Client: The target is an HTH crp-type domain-containing protein from Fusobacterium.

Target sequence: MISKEDIKQLGTIFPFWLELNQNDRAKIILSSRVLSLKKEAIFFNSHELDGLLFLKSGRLRFFLSSLDARDLPLYYLKDNEVEFFEDFNNKPISPILDIAFVVERNSEVLLIPYTVLNLFRKKYSIMERFLHDLTREKLSKSLLSLQNILLIPLKKRLLNFLYSLKKTEIFLTHEEIAKKLGSSREVISRNLKILEKENFLKMNRKKIIMIGRGEVL

Starting minibinder: SKTEKEKKELKKSLKKILKAGIKKVKELKKQNKGNKKIVRRLSKLLKELKVHEKNLAGHLDDVLEVVGEDVDSEELISDFHDFVFSEIPRAVN

Modelled complex:
Amino acid sequence: MISKEDIKQLGTIFPFWLELNQNDRAKIILSSRVLSLKKEAIFFNSHELDGLLFLKSGRLRFFLSSLDARDLPLYYLKDNEVEFFEDFNNKPISPILDIAFVVERNSEVLLIPYTVLNLFRKKYSIMERFLHDLTREKLSKSLLSLQNILLIPLKKRLLNFLYSLKKTEIFLTHEEIAKKLGSSREVISRNLKILEKENFLKMNRKKIIMIGRGEVL
Amino acid sequence: SKTEKEKKELKKSLKKILKAGIKKVKELKKQNKGNKKIVRRLSKLLKELKVHEKNLAGHLDDVLEVVGEDVDSEELISDFHDFVFSEIPRAVN
Repeated sequence: MISKEDIKQLGTIFPFWLELNQNDRAKIILSSRVLSLKKEAIFFNSHELDGLLFLKSGRLRFFLSSLDARDLPLYYLKDNEVEFFEDFNNKPISPILDIAFVVERNSEVLLIPYTVLNLFRKKYSIMERFLHDLTREKLSKSLLSLQNILLIPLKKRLLNFLYSLKKTEIFLTHEEIAKKLGSSREVISRNLKILEKENFLKMNRKKIIMIGRGEVL
Repeated sequence: SKTEKEKKELKKSLKKILKAGIKKVKELKKQNKGNKKIVRRLSKLLKELKVHEKNLAGHLDDVLEVVGEDVDSEELISDFHDFVFSEIPRAVN
């Protein structure tokens, strides 16, 4: 069950909410629920949560999970954003790849179940178009992540990541940074050393100290 | 729009569906006593159904206030039954 405020939130999640008949709106409301997700929990698209996820509060980091390679970052879901976490007939993208998310902060999610959405995407063409557009947005965000990994030099991506933290002293390990950038600890260490030589930062045993503002692309 | 009697009967019908769902989940939990994964999922579903039953009257009032009182009661009852009883098979698979 969802709160009165969450019921009203459905009208902003679906721009066409009032074009749905009253029984269909009531069915969506009665089927919807709020989930509390604990920090560090991981959810796979192939078997656990399916439907429209509205992030009321928190932060979810989506990634491509792999059995035989590093996980690849895709995008974040932030406050008041929507993700269509669709079950493709319980089939992962491939035998060794799956889309997943990790809960980066304790989160509250409004879930509209896939079974209800699937019923109404068949009844209302505007619902189908809406869900399709969310899938296209996901594709676009994923292609941008791929572009960053392949086409923007890692040194630049690393420097931009460090600036995005908006801190003079950064206590992340090289391994933690590598996970966030889809790289390895060794490659990150090498590039941090290059940035140190270029006077963008200094390092000691446990921290990275940013030196003034570098150029940003 | 709906009379107070019609709202009361709708609440009663939806509550009856939740009670039947709760009873079914309890039976399945007993039947699956040796499977920890299934028992955990059924226990979570049972907790959710009990919360829904407890809060149903107020929640339905909120729903009708937001979507309007012209909802077809028989259709809503049928849809809610199908929703509740579709979740139970998912918990045991």

Consultant: All structures and binding effects discussed here are predicted by computer rather than measured at the bench.

Client: What does p.Phe80Tyr do, in the binder's third helix?

Consultant: It ranks higher than the starting design and becomes the incumbent. Both rings rest against target Leu30, so the mutation adds a hydroxyl while preserving a hydrophobic contact. Binder Val63 also reaches Leu30 now, although contacts with target Lys8 and Gln22 are lost elsewhere. The hydroxyl has no evident partner, so the benefit may come from a small shift in fit.

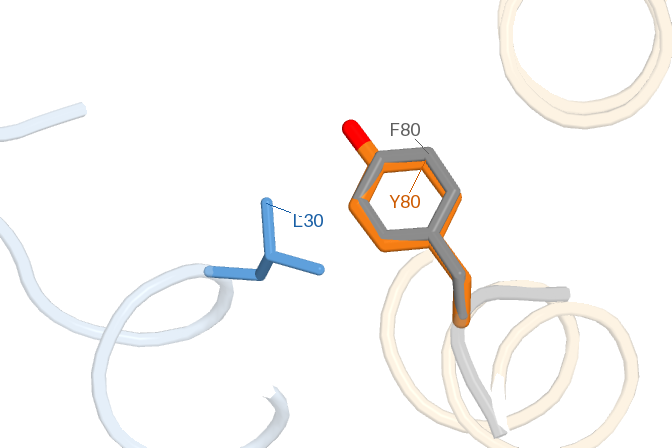
The p.Phe80Tyr mutation beside target Leu30, with the old side chain gray, the new one orange and target residues blue. Here and below, any dashes link polar atoms that lie close in one sampled model; the text goes by what most predictions agree on, which may be fewer bonds.

Client: And p.Arg90Tyr, near the end of that helix?

Consultant: The predicted effect is positive, and the mutation is kept. Arginine forms a salt bridge with target Asp50, whereas tyrosine lies against target His47. Binder Glu87 also gains contact and a hydrogen bond with His47. Gathering around that histidine seems to be worth more than the charge pair.

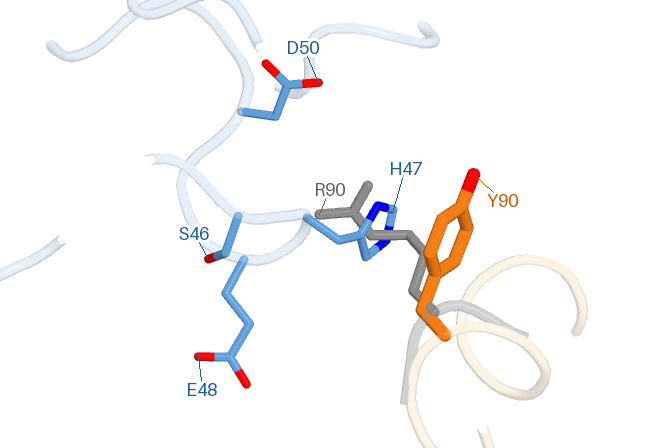
Binder p.Arg90Tyr with target Ser46, His47, Glu48 and Asp50.

Client: How does p.Asp70Gly fare, in the loop between the second and third helices?

Consultant: It ranks about level, so the incumbent stays. Aspartate only grazes target Gln22 here, as does glycine, so there is apparently little to lose. Binder Val67 picks up a contact with Gln22, without clear benefit.

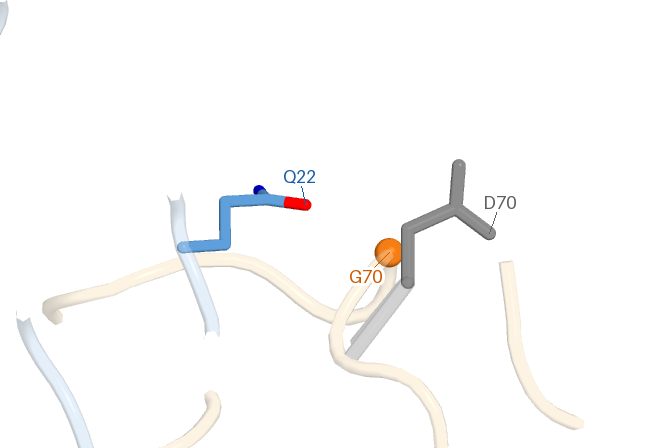
Binder p.Asp70Gly next to target Gln22.

Client: What about p.Lys44His, in the second helix?

Consultant: This variant underperforms badly in silico and is dropped. Lysine makes a salt bridge with target Glu48, while histidine, shorter and mostly uncharged, finds no stable partner. Binder Glu87 also lets go of target His47, so the damage may involve this whole target loop.

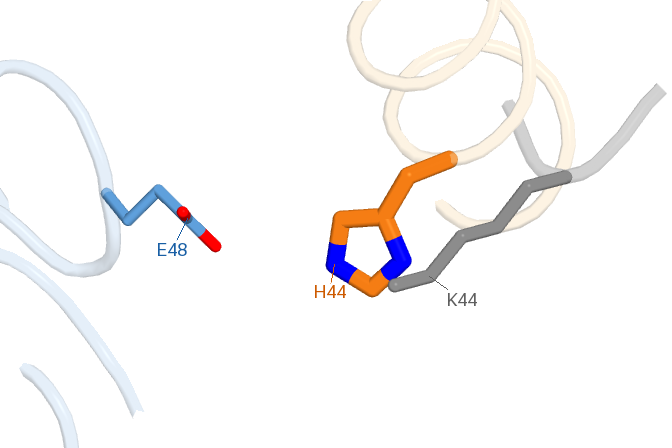
Binder p.Lys44His with target Glu48.

Client: Further along that helix, what comes of p.Leu56Gln?

Consultant: The predicted effect is neutral, and Leu56 stays. Glutamine sits against target Met1, which leucine only brushes, and binder Tyr80 reaches it too. Meanwhile, binder Asn55 leaves Met1, binder His59 stops nestling against target Ile2, and the binder's Lys44 salt bridge disappears. Gains and losses may cancel, but evidently that bridge can go without a large penalty.

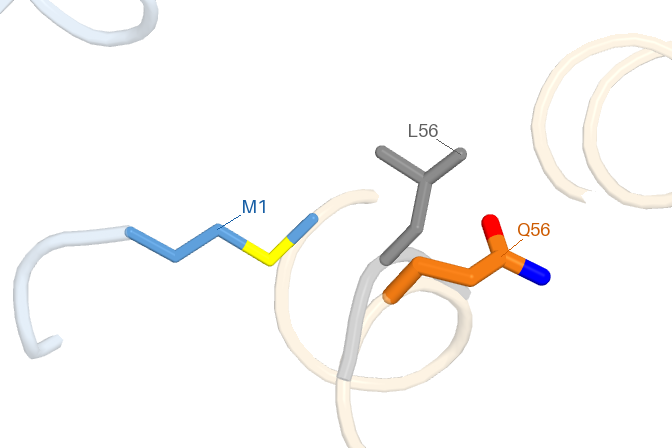
Binder p.Leu56Gln beside target Met1.

Client: How does p.Glu75Gln compare, early in the third helix?

Consultant: It outperforms the incumbent in silico and replaces it. Either side chain touches target Asn23, but glutamate puts a negative charge near target Asp24. The similarly sized, neutral glutamine probably relieves that repulsion. Binder Asp70 also gains a hydrogen bond to target Gln22, and binder Asp82 a salt bridge with target Lys27, while binder Val63 leaves target Ile29.

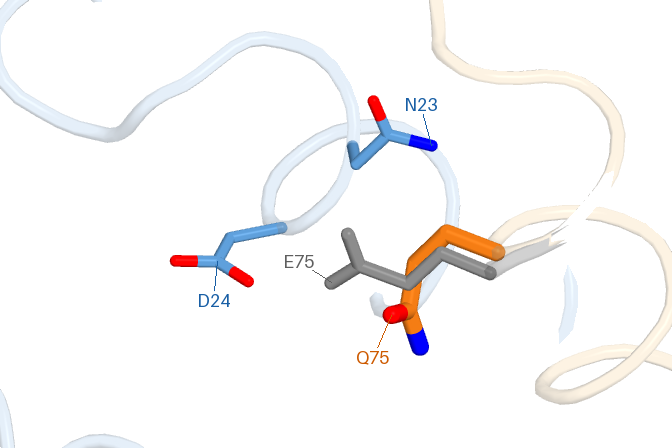
Binder p.Glu75Gln with target Asn23 and Asp24.

Client: What does p.Asp70Gly do on this new background?

Consultant: The ranking is essentially unchanged, and Asp70 remains. This time glycine removes a hydrogen bond to target Gln22, leaving only a glancing contact. That bond seems to contribute little, perhaps because water can satisfy the same polar groups.

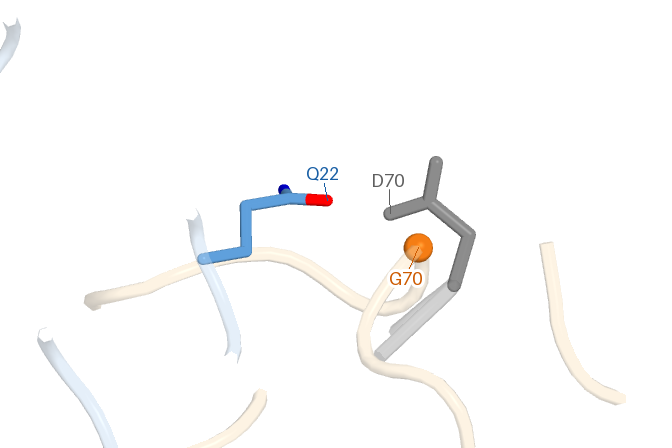
Target Gln22 and the binder's p.Asp70Gly mutation.

Client: And p.His59Gln, in the second helix?

Consultant: It is predicted to weaken binding sharply and is set aside. Glutamine keeps histidine's contact with target Met1 and its hydrogen bond to the backbone of target Ile2, but no longer fits snugly against Ile2. The flat ring may fill this spot better than a flexible amide. Still, p.Leu56Gln loses the same contact harmlessly, so the contacts don't fully explain the drop.

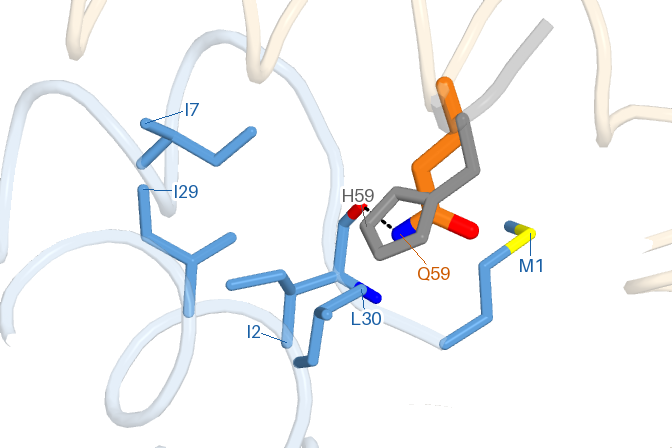
Binder p.His59Gln among target Met1, Ile2, Ile7, Ile29 and Leu30.

Client: Next door, what about p.Leu60Val?

Consultant: It ranks alongside the incumbent, which stays. Neither side chain has a lasting contact with the target. Binder Asn55 loses target Met1 and binder Val63 loses target Ala26, apparently at little cost.

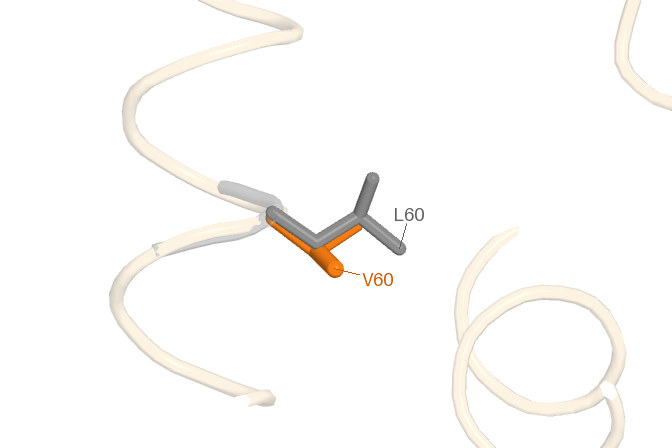
Binder p.Leu60Val, with no target residue near enough to draw.

Client: What happens with p.Tyr90Gly?

Consultant: The predicted effect is negative, so Tyr90 is retained. Glycine has no side chain to lay against target His47, and binder Glu87 loses its hydrogen bond there. The salt bridge from binder Asp82 to target Lys27 also goes, and new contacts with target Met1 and Ile29 don't compensate. This suggests that the ring itself is useful, though glycine may also loosen the helix.

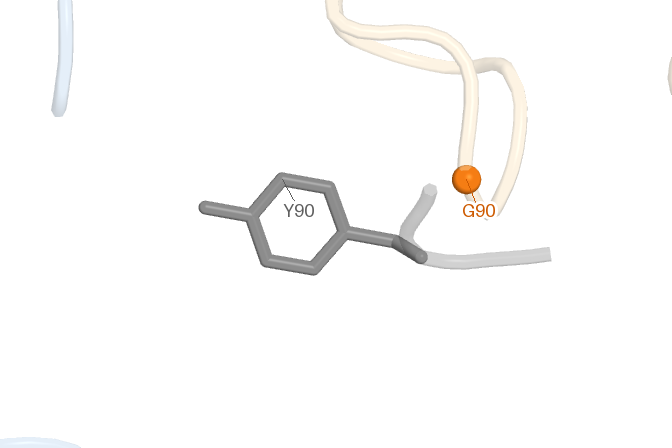
Binder p.Tyr90Gly, with the old binder laid onto the new pose and no target residue near enough to draw.

Client: And p.Asp79Arg, in the third helix?

Consultant: It ranks far lower and is discarded. Aspartate lies against target Lys27 and forms a salt bridge with it. With arginine, the binder cannot be placed reliably, so its new contacts are unknown. A bulky positive group facing lysine is a plausible cause.

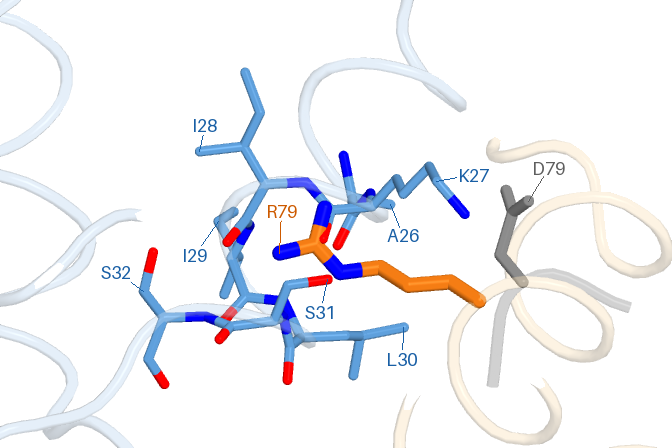
Binder p.Asp79Arg laid onto the earlier design's pose, with target Ala26 through Ser32, including Lys27.

Client: One turn earlier, how does p.Leu76Phe do?

Consultant: Predicted binding hardly moves, so Leu76 stays. The larger ring keeps leucine's contact with target Leu30 and adds target Ala26. However, binder His52 and His59 lose their hydrogen bonds to the target backbone, and binder Glu48 loses its salt bridge with target Arg33. The extra bulk may trade local contact for fit elsewhere.

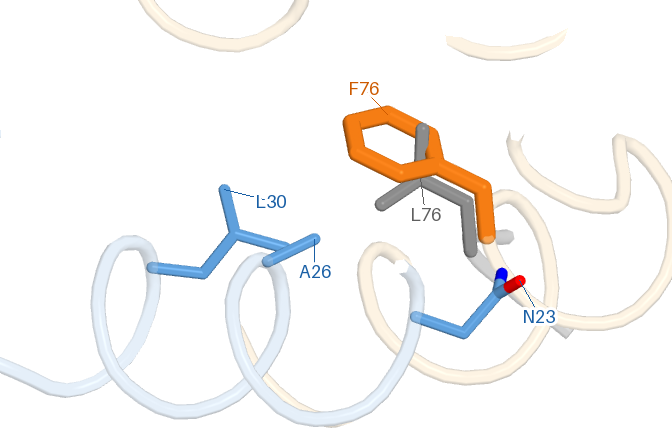
Binder p.Leu76Phe with target Asn23, Ala26 and Leu30.

Client: What about p.Val66Ala, late in the second helix?

Consultant: It is predicted to strengthen binding, and this variant becomes the incumbent. Valine presses against target Ile7, while alanine only skims target Ile7, Arg25 and Ile29. Neighboring binder Val67 gains contact with target Gln22. A smaller side chain may let the helix settle more comfortably, and alanine also suits helices better than branched valine.

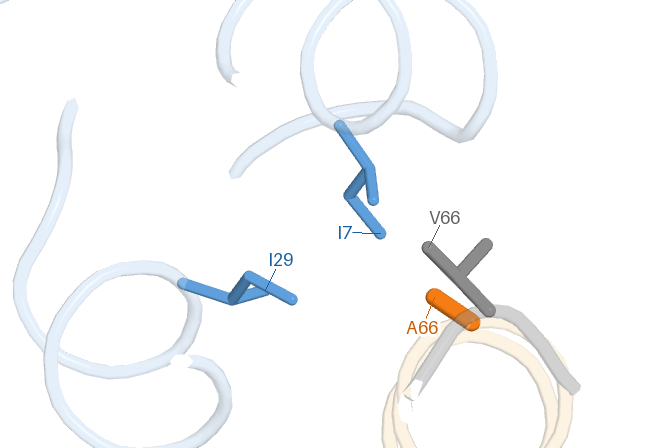
Binder p.Val66Ala near target Ile7 and Ile29.

Client: How does p.Tyr80Leu turn out?

Consultant: It underperforms by a wide margin in silico, and Tyr80 is kept. Leucine fails to hold tyrosine's contact with target Leu30. Binder Phe83 loses Leu30 as well, and binder Asn55 loses target Met1. Since phenylalanine and tyrosine both reach Leu30, the position seems to need an aromatic ring's length and breadth.

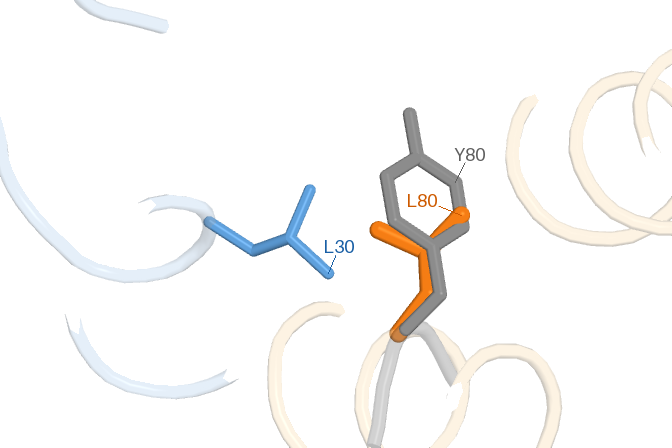
Binder p.Tyr80Leu beside target Leu30.

Client: Back in the loop, what does p.Val71Leu do?

Consultant: There is no clear predicted effect, and the incumbent stands. Valine tucks against target Gln22 and Asn23, which leucine only grazes despite being longer. Binder His59 loses its hold on target Ile2, and binder Leu76 on target Leu30. The contacts don't explain why the ranking holds up.

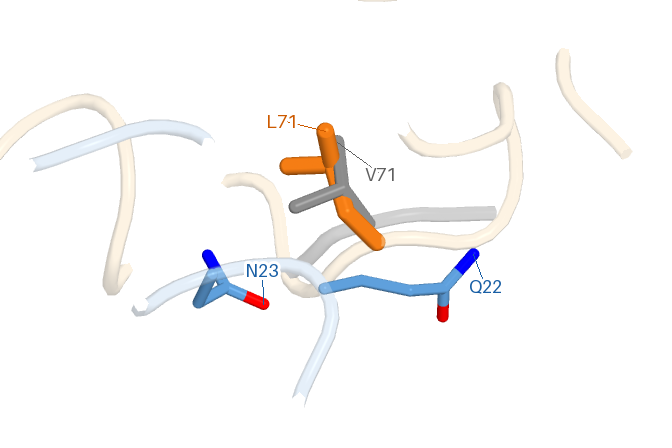
Binder p.Val71Leu with target Gln22 and Asn23.

Client: And p.His52Met, in the second helix?

Consultant: The two rank about equally, so His52 remains. Methionine still touches target Met1 but cannot reproduce histidine's hydrogen bond to its backbone. Binder Leu56 gains Met1 and binder Val63 gains target Leu30, while binder Asn55 and Asp82 lose their contacts. Added hydrophobic contact may offset the polar losses.

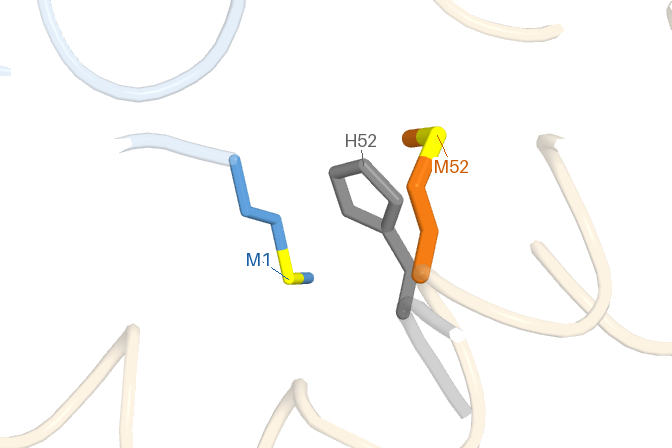
Binder p.His52Met beside target Met1.

Client: What is the result of p.Asp62Leu, in the same helix?

Consultant: It ranks lower and is not carried forward. Both side chains lie against target Lys4, but leucine removes a negative charge near that lysine, which may matter even without a salt bridge. Binder His59 also loses its hydrogen bond to target Ile2, though other variants tolerate that.

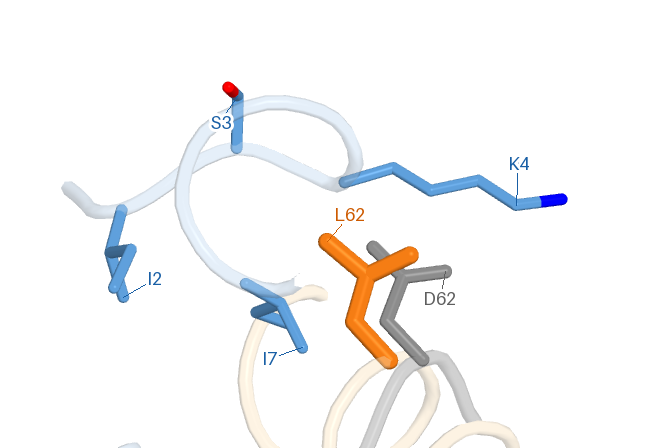
Binder p.Asp62Leu with target Ile2, Ser3, Lys4 and Ile7.

Client: Which design comes out best overall?

Consultant: The one combining p.Val66Ala, p.Glu75Gln, p.Phe80Tyr and p.Arg90Tyr. It ranks far higher than the starting design, and its interface is predicted with confidence.

Final sequence: SKTEKEKKELKKSLKKILKAGIKKVKELKKQNKGNKKIVRRLSKLLKELKVHEKNLAGHLDDVLEAVGEDVDSEQLISDYHDFVFSEIPYAVN

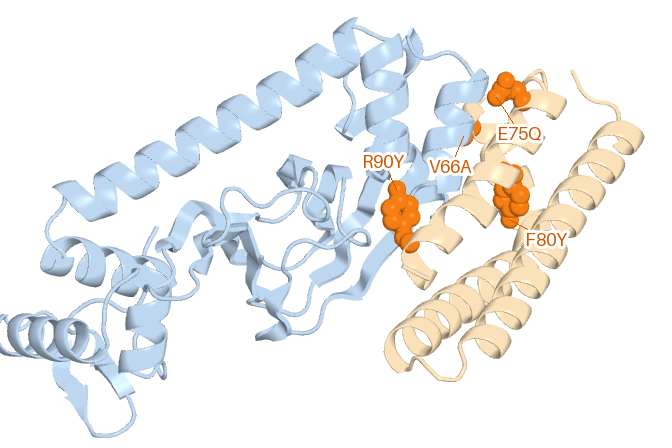
The whole final complex, with the target pale blue, the binder pale orange and side chains that differ from the start as orange spheres.

Client: So what does this target want from a binder?

Consultant: The predictions favor aromatic rings at binder positions 80 and 90, with tyrosine the best tried against both target Leu30 and His47. Binder Leu76 and Phe83 add hydrophobic cover around Leu30, and binder Glu87 hydrogen-bonds to His47. At the target's N-terminus, they favor histidine at binder position 59, and at binder position 66, small alanine over valine.

They also favor matching the target's charges: binder Asp79 facing Lys27, binder Asp62 and Glu65 near Lys4, binder Lys44 facing Glu48, and neutral binder Gln75 near Asp24. Binder positions 52, 56, 60, 70, 71 and 76 tolerate the substitutions tried, without gain. The predictions argue against acid at binder position 75, arginine at 79, histidine at 44, glutamine at 59, leucine at 62 or 80, and glycine at 90.